Client: The target is an HTH arsR-type domain-containing protein from Alphaproteobacteria: MTEPTAARVFQALADSTRRDMVERLTDHALSVSALAAPYDMSLTAVGQHLAILEAAELVVTQKTGRVRTCALTRSGFDILEGWLKARRSRWEQHLDRLGEILDDDHTF

The starting nanobody, numbered sequentially, is: QVQLVESGGALVQPGGSLRLSCAASGFTLDEYVLRWYRQAPGKEREWVAGMDSSGTYTSYEDSVKGRFTISRDDARNTVYLQMNSLKPEDTAVYYCNVASDKQYWGQGTQVTVSS

Computed backbone of the complex, before any changes:
């Protein structure tokens, strides 16, 4: 359902550490250990943040041999963008309807 | 038993250089994320530099970029922080940190930059 999925994206991006992770992954994919380097936390704690981002469809992780890598995915960003566009379009439609009512008041 | 022992902290003049060492025992470095932190009196501990478990990715806090270099020697099981162009603002206790499913900390080594 689109509404619960958008809520998951908002929740995932509310945390400043997770926003920083997304920012760094914008440049290129990273191994989990490379991603973890600047954070004062264990790899288990980093993994918990990544699980939240992955559930929000913002990140995908992939294991090749012993190395786990993570990269951005488009899906979570598309969900957020779609949610915003739908609300703005509805608001704009209400403004257009108000304009029609006001124009009718001027009918001769 | 996992142990980290930092050494190399000293009193130096501004513009000077130091190399900090963190001797590790009880594990191999290639299984851990390696980090240096520092804590100035009355301030919160802050991250300085980090290295991924493979040793190929390094990252630095903005104020030390170009002046500090994290490295490691797998044969000696030791992590290094080379600190160049030291400033009074670099005065702090420096801590070695390693992380996997848990984190481990050394006891710290004091670096003082003063004329």
């Amino acid at each position: 359902m689109t509404e619960p999925t958008a809520a998951r994206v908002f929740q995932a991006l509310a945390d400043s550490t997770r926003r920083d992770m997304v920012e760094r992954l914008t440049d290129h994919a990273l191994s989990v250990s490379a991603l973890a380097a600047p954070y004062d936390m264990s790899l288990t704690a980093v993994g918990q943040h990544l699980a939240i981002l992955e559930a929000a469809e913002l990140v995908v992780t992939q294991k090749t041999g012993r190395v786990r890598t993570c990269a951005l995915t488009r899906s979570g960003f598309d969900i957020l963008e779609g949610w915003l566009k739908a609300r703005r379009s509805r608001w704009e439609q209400h403004l257009d309807r108000l304009g029609e009512i006001l124009d009718d008041d001027h009918t001769f | 038993q996992v142990q980290l022992v930092e050494s190399g902290g000293a009193l130096v003049q501004p513009g000077g250089s130091l190399r900090l060492s963190c001797a590790a025992s009880g594990f191999t470095l290639d299984e851990y994320v390696l980090r240096w932190y520092r804590q100035a009196p009355g301030k919160e501990r802050e991250w300085v530099a980090g290295m991924d478990s493979s040793g190929t990715y390094t990252s630095y806090e903005d104020s030390v970029k170009g002046r500090f270099t994290i490295s490691r020697d797998d044969a000696r099981n030791t992590v290094y922080l080379q600190m160049n162009s030291l400033k009074p603002e670099d005065t702090a206790v420096y801590y070695c940190n390693v992380a996997s499913d848990k984190q481990y900390w050394g006891q710290g080594t004091q670096v003082t930059v003063s004329s």

All structures and binding changes here are predictions, not measurements.

The first mutant has D52A and S100F. Binder Asp52 rests against target Ser33 and Ala34, while binder Ser100 hydrogen-bonds to target Leu43, backbone to backbone. Good idea or bad idea for binding?

Consultant: Bad idea; predicted binding drops sharply. No reliable pose emerges, so contacts cannot tell us whether one substitution or the pairing is responsible.

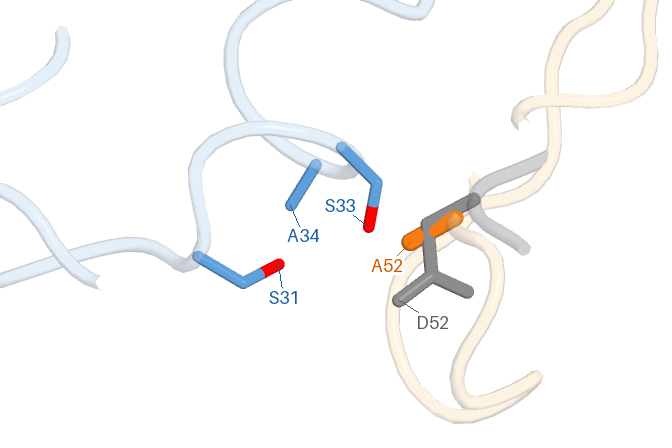
D52A beside target Ser31, Ser33 and Ala34, with the old side chain gray, the new one orange and target residues blue. Throughout, dashed lines are the polar contacts of just the one model drawn; only those that persist from model to model count as bonds in the text.

Client: Next come S100R and D101P, in CDR3. Binder Ser100 has that backbone bond, and Asp101 grazes target Ser42 and Thr44. Is this mutant predicted to be the better binder?

Consultant: No, predicted far worse, with no dependable placement. Proline restricts the backbone and might distort the loop beside target Leu43, though arginine could also be responsible.

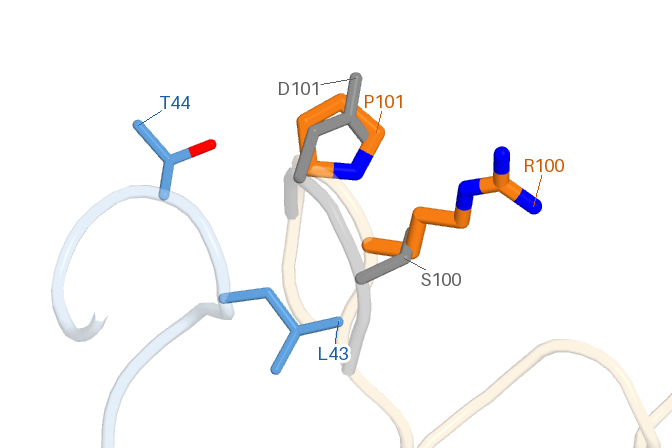
S100R and D101P overlaid on the parent pose, near target Leu43 and Thr44.

Client: Take G50W with D52F. Binder Gly50 just brushes target Ala37, and Asp52 lies against target Ser33 and Ala34. Is the pair favourable or unfavourable?

Consultant: Strongly unfavourable in the prediction, and the pose is uncertain. Two large aromatics plausibly crowd a spot where the target's helix comes close.

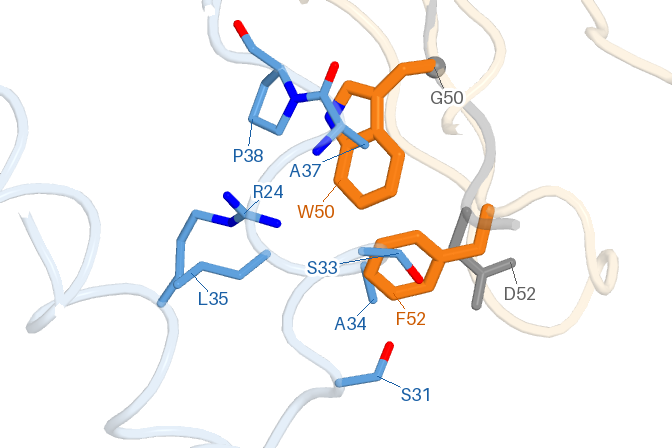
G50W and D52F overlaid on the parent pose, near target Ser33, Ala34 and Ala37.

Client: Binder Val33 sits against target Ser33, Ala36, Ala37 and Leu43, with Asp52 and Asp101 placed as before. Do V33N, D52V and D101F make a better binder?

Consultant: No, a much worse one by prediction, without a settled pose. A polar asparagine may suit that largely nonpolar patch poorly, but the three effects cannot be separated.

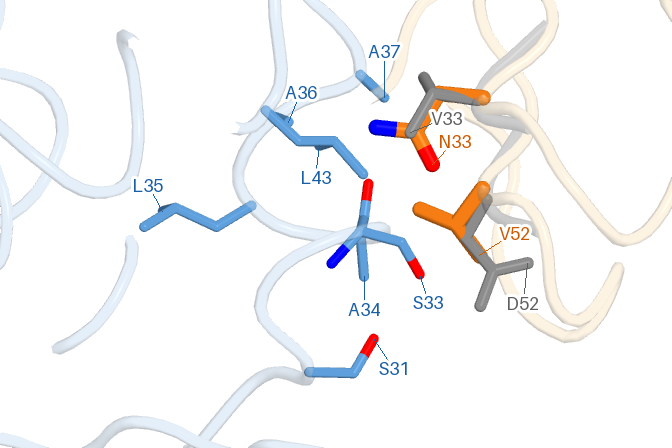
V33N and D52V overlaid on the parent pose, near target Ser33, Ala36, Ala37 and Leu43.

Client: Binder Arg35 hydrogen-bonds to the backbone of target Ala36, Ala37, Tyr39 and Met41. Binder Ala99 skims target Met41, Ser42 and Leu43. Is binding lower or higher after R35M and A99G?

Consultant: Far lower, as modelled, and the binder finds no convincing position. Arginine can donate hydrogen bonds to several carbonyls at a helix end, which methionine's side chain cannot. That is a likely cost, and glycine may also loosen CDR3.

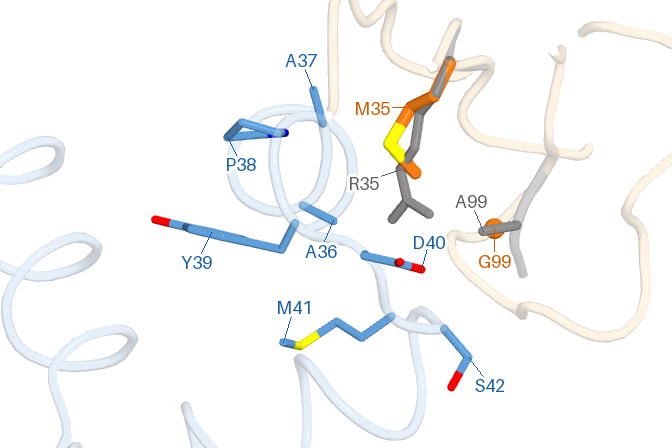
R35M and A99G overlaid on the parent pose, near target Ala36, Ala37, Tyr39 and Met41.

Client: How does a mutant with D52A, S54E and T56S fare against the parent sequence? Binder Asp52 touches target Ser33 and Ala34, while Ser54 and Thr56 have no lasting contact.

Consultant: It is predicted to fare better, and becomes the parent sequence. Binder Ala52 keeps both contacts, Glu54 hydrogen-bonds to target Ser31 and Ser33 and leans on Val67, and Ser56 stays free. Binder Asp101 gains a hydrogen bond to target Thr44, while binder Tyr57 loses one to target Arg24. Glutamate's reach may help, though no substitution is isolated. Evidently D52A can be tolerated.

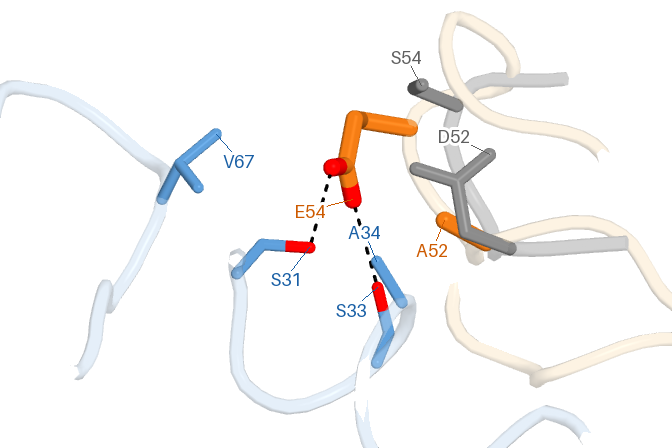
D52A and S54E beside target Ser31, Ser33, Ala34 and Val67.

Client: Now L29A with S100F. Binder Leu29 makes no steady contact, and Ser100 bonds to the backbone of target Leu43. Good idea or bad?

Consultant: Good idea; predicted affinity rises, making this the parent sequence. Binder Ala29 stays off the target, while Phe100 makes backbone bonds to both target Leu43 and Thr44. Binder Glu31 gains a bond to target Arg68's backbone, and Tyr57 regains target Arg24. Binder Val33 loses target Ser33 and Leu43, and binder Ser53 loses its backbone bond to target Ser33.

The loops may have settled differently. This mutant contains both substitutions from the first one, so their effect appears to depend on the surrounding sequence.

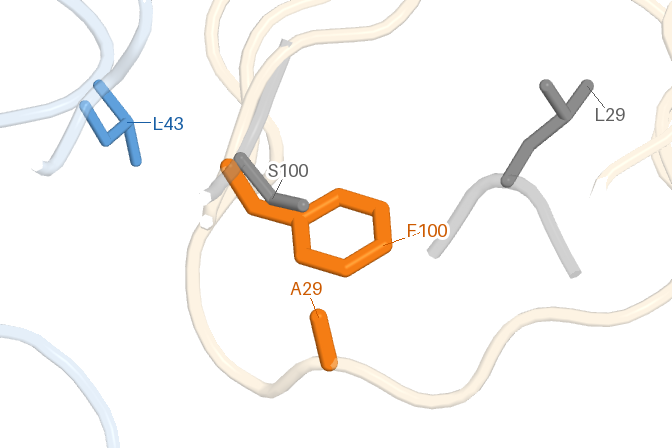
L29A and S100F, with target Leu43.

Client: Binder Arg35 holds four target backbone groups, and Gln103 hydrogen-bonds to target Asp40 and touches Met41. Is the mutant with R35F and Q103H predicted to be better?

Consultant: No, predicted much worse. Binder Phe35 only grazes arginine's former partners, and His103 keeps target Met41 but not Asp40. Binder Arg45 loses its salt bridge to target Asp40, and Trp47 loses target Ala37. New contacts from binder Val33 and Tyr37 do not compensate. As with methionine, missing hydrogen-bond donors at 35 probably matter, though position 103 changes too.

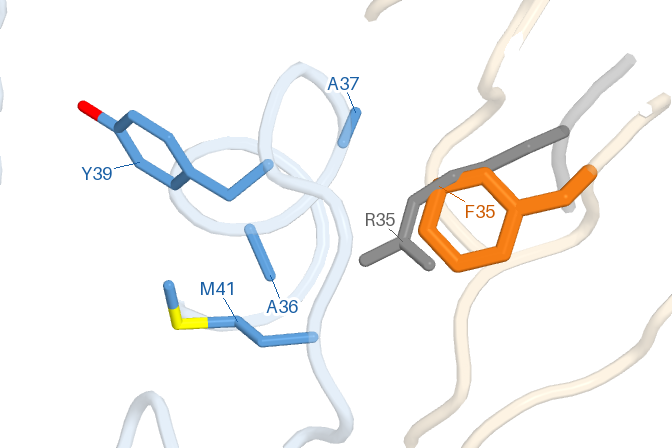
R35F beside target Ala36, Ala37, Tyr39 and Met41.

Client: Binder Tyr57 hydrogen-bonds to target Arg24 and rests on Leu30 and Ala34. Gln103 still meets target Asp40 and Met41. Are Y57F and Q103K favourable or unfavourable?

Consultant: Very unfavourable, by prediction. Binder Phe57 contacts target Arg24, Ala34, Ala37 and Pro38 but lacks the bonding hydroxyl, and Lys103 finds no steady partner. Binder Glu31 and Val33 add contacts, yet Arg45 again loses target Asp40 and Trp47 loses target Ala37. Both mutants with those losses replace Gln103, hinting that it steadies this edge.

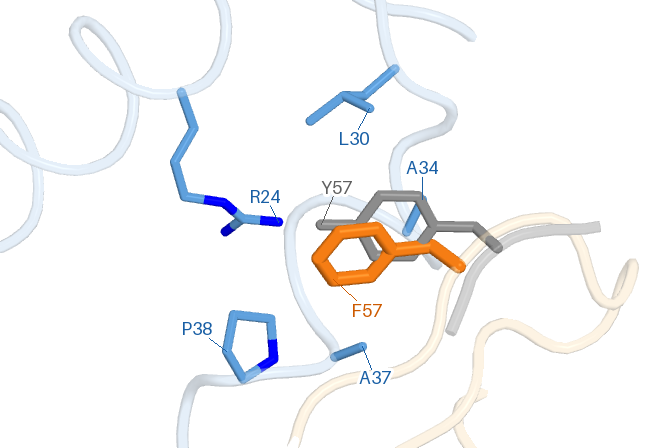
Y57F beside target Arg24, Leu30, Ala34, Ala37 and Pro38.

Client: Binder Asp30 forms a salt bridge with target Arg66, Val33 touches target Ala37, and Ser59 just reaches that alanine. Do D30K, V33E and S59V make a better binder?

Consultant: No, a far worse one is expected, with no trustworthy pose. Lysine could repel target Arg66, and glutamate may bury a charge against a nonpolar surface. Either could contribute, as could the valine at 59.

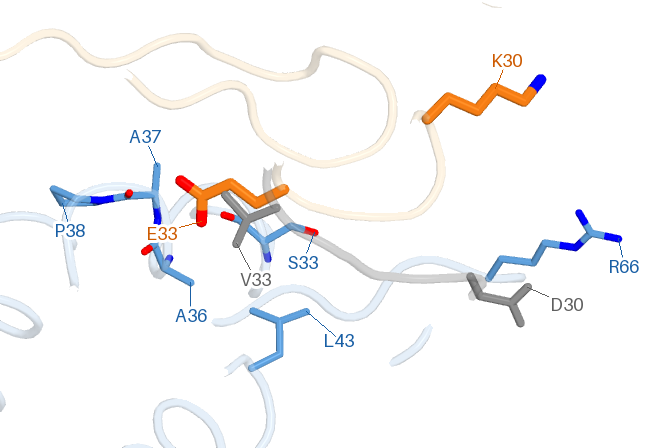
D30K and V33E overlaid on the parent pose, near target Ala37 and Arg66.

Client: Binder Gly50 brushes target Ala37, Tyr57 meets target Arg24, Leu30 and Ala34, and Phe100 bonds to the backbone of target Leu43 and Thr44. Is binding lower or higher after G50S, Y57W and F100L?

Consultant: Much lower in the prediction, and the placement is unresolved. Position 50 may have little room even for serine, and tryptophan, like phenylalanine, lacks the hydroxyl at 57. Leucine's share is unknown.

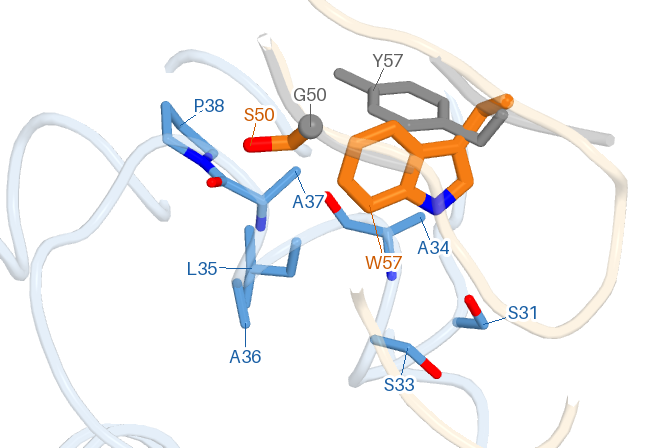
G50S and Y57W overlaid on the parent pose, near target Ala34, Ala37 and Pro38.

Client: Binder Ser53 hydrogen-bonds to target Ser33, and Glu54 now to target Ser31. How does the mutant with S53D and E54A compare with the parent sequence?

Consultant: It fares better in the prediction and is carried forward. Binder Asp53 takes over the bond to target Ser31, while Ala54 has no steady contact. Binder Glu31 adds contact with target Val67, and binder Tyr37 bonds to target Tyr39's backbone. The carboxylate effectively moves one position, perhaps to a better angle on the serine hydroxyl.

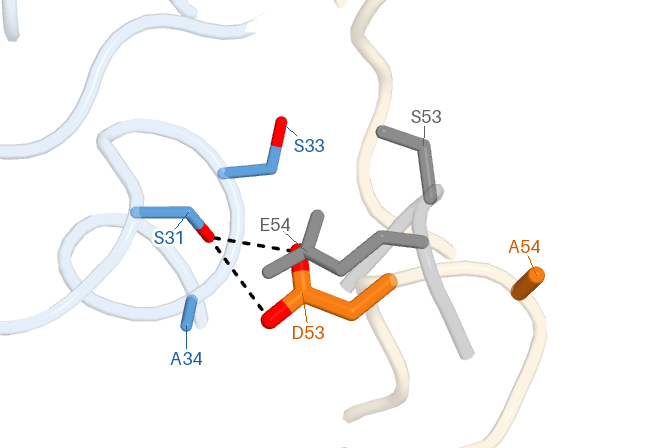
S53D and E54A beside target Ser31, Ser33 and Ala34.

Client: Binder Glu31 touches target Val67 and holds Arg68 through a salt bridge and a bond to its backbone. Binder Ala99 skims target Met41, Ser42 and Leu43. Are E31D and A99S a good idea or a bad one?

Consultant: A bad one; modelled binding falls steeply. Binder Asp31 bonds to target Ser33 instead, while Ser99 bonds to the backbone of target Met41 and Leu43. Binder Asp30 loses target Arg66, and Tyr32 loses its backbone bond to target Ser33. Aspartate seems too short to reach target Arg68, so keeping the charge may not be enough.

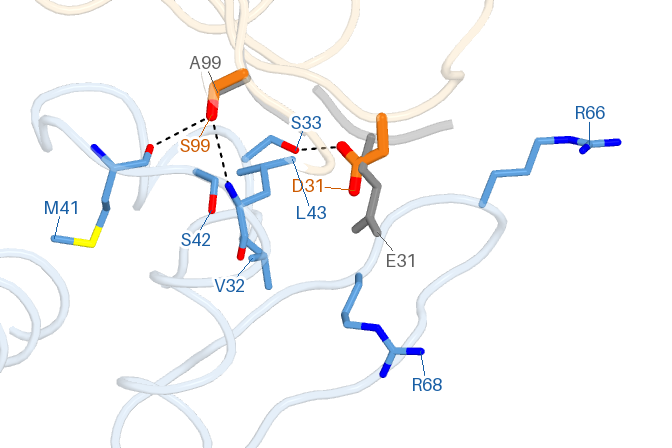
E31D and A99S beside target Ser33, Met41, Leu43, Arg66 and Arg68.

Client: Binder Val33 rests on target Ala37, and Gln103 bonds to target Asp40 while touching Met41 and Ser42. Is the mutant with V33W and Q103F predicted to be better?

Consultant: No, predicted far worse, with no clear pose. Tryptophan may be too bulky against the helix, and phenylalanine cannot replace glutamine's side-chain hydrogen bond.

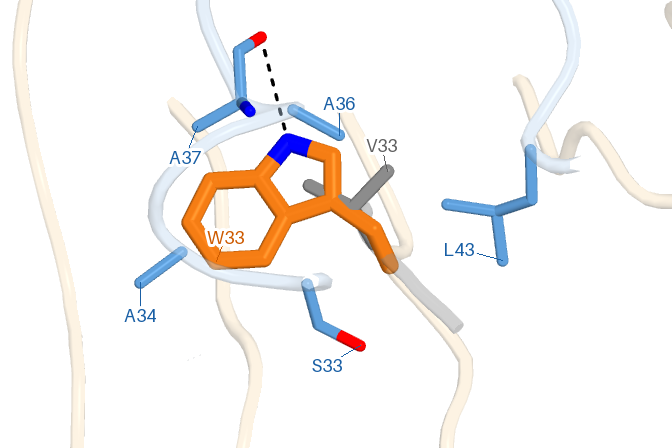
V33W beside target Ser33, Ala36, Ala37 and Leu43.

Client: Consider R35Y, A52Y and K102L. Binder Arg35 has its bonds to the target backbone, Ala52 lies against target Ser33 and Ala34, and Lys102 grazes target Ser42. Favourable or unfavourable?

Consultant: Heavily unfavourable, as computed, and the pose is unreliable. One tyrosine hydroxyl is unlikely to replace arginine's network, and a ring at 52 may again cause crowding. Leucine's effect cannot be separated out.

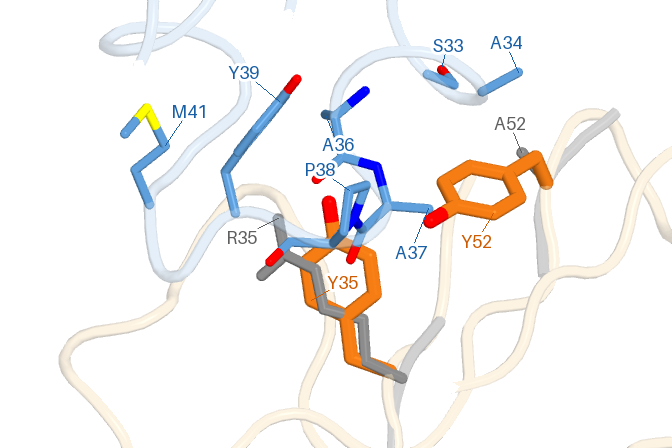
R35Y and A52Y overlaid on the parent pose, near target Ser33, Ala34, Ala36 and Tyr39.

Client: Binder Asp30 pairs with target Arg66, and Asp53 bonds to target Ser31. Do D30N and D53A make a better binder?

Consultant: No, a much worse one is predicted, without a credible pose. Removing both carboxylates presumably costs the salt bridge and the serine bond, so the parent sequence stays.

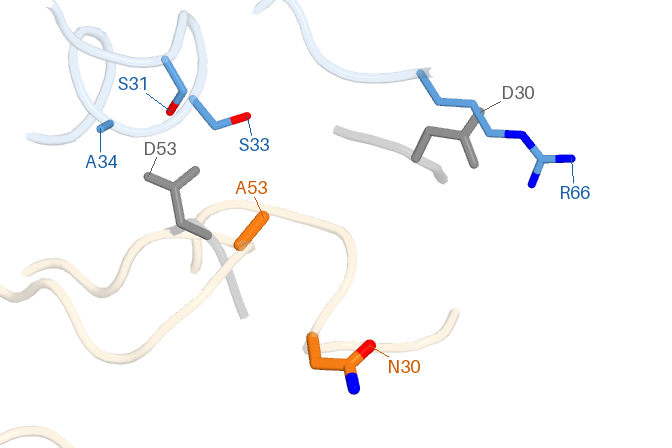
D30N and D53A overlaid on the parent pose, near target Ser31 and Arg66.

Client: Which design is best overall?

Consultant: The one carrying L29A, D52A, S53D, S54A, T56S and S100F. It is predicted to bind far better than the start, with a confidently modelled interface: QVQLVESGGALVQPGGSLRLSCAASGFTADEYVLRWYRQAPGKEREWVAGMADAGSYTSYEDSVKGRFTISRDDARNTVYLQMNSLKPEDTAVYYCNVAFDKQYWGQGTQVTVSS

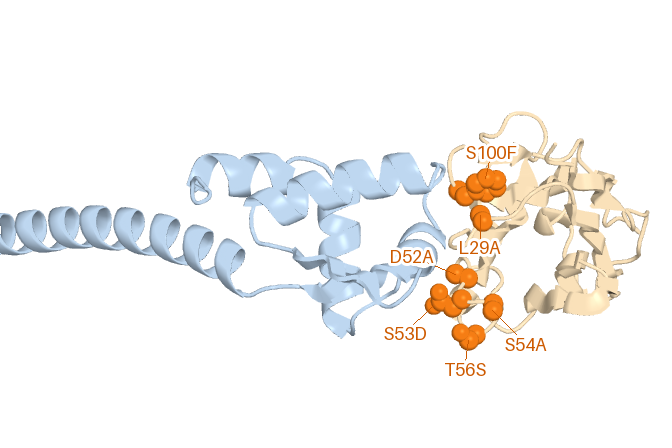
The whole final complex, with the target pale blue, the binder pale orange and side chains differing from the start as orange spheres.

Client: What does this target want from a binder?

Consultant: The predictions favour binder Arg35 bonding to the backbone of target Ala36, Ala37, Tyr39 and Met41. Binder Tyr37, Arg45 and Gln103 surround target Asp40, and Trp47 covers target Ala37 and Pro38. Acidic side chains suit binder positions 30 and 31, facing target Arg66 and Arg68, with glutamate's length preferred at 31. Another acid at 53 meets target Ser31.

Against the target's helix, they favour compact binder residues, Val33, Gly50 and Ala52, with Tyr57 offering its hydroxyl to target Arg24. Binder Phe100 and Asp101 hold target Leu43 and Thr44 through backbone bonds.

They disfavour bulk at binder positions 33, 50 and 52, polar replacements at 33, losing the acids, and replacing Arg35, Tyr57 or Gln103. Every mutant combines substitutions, so these preferences for single positions remain inferences.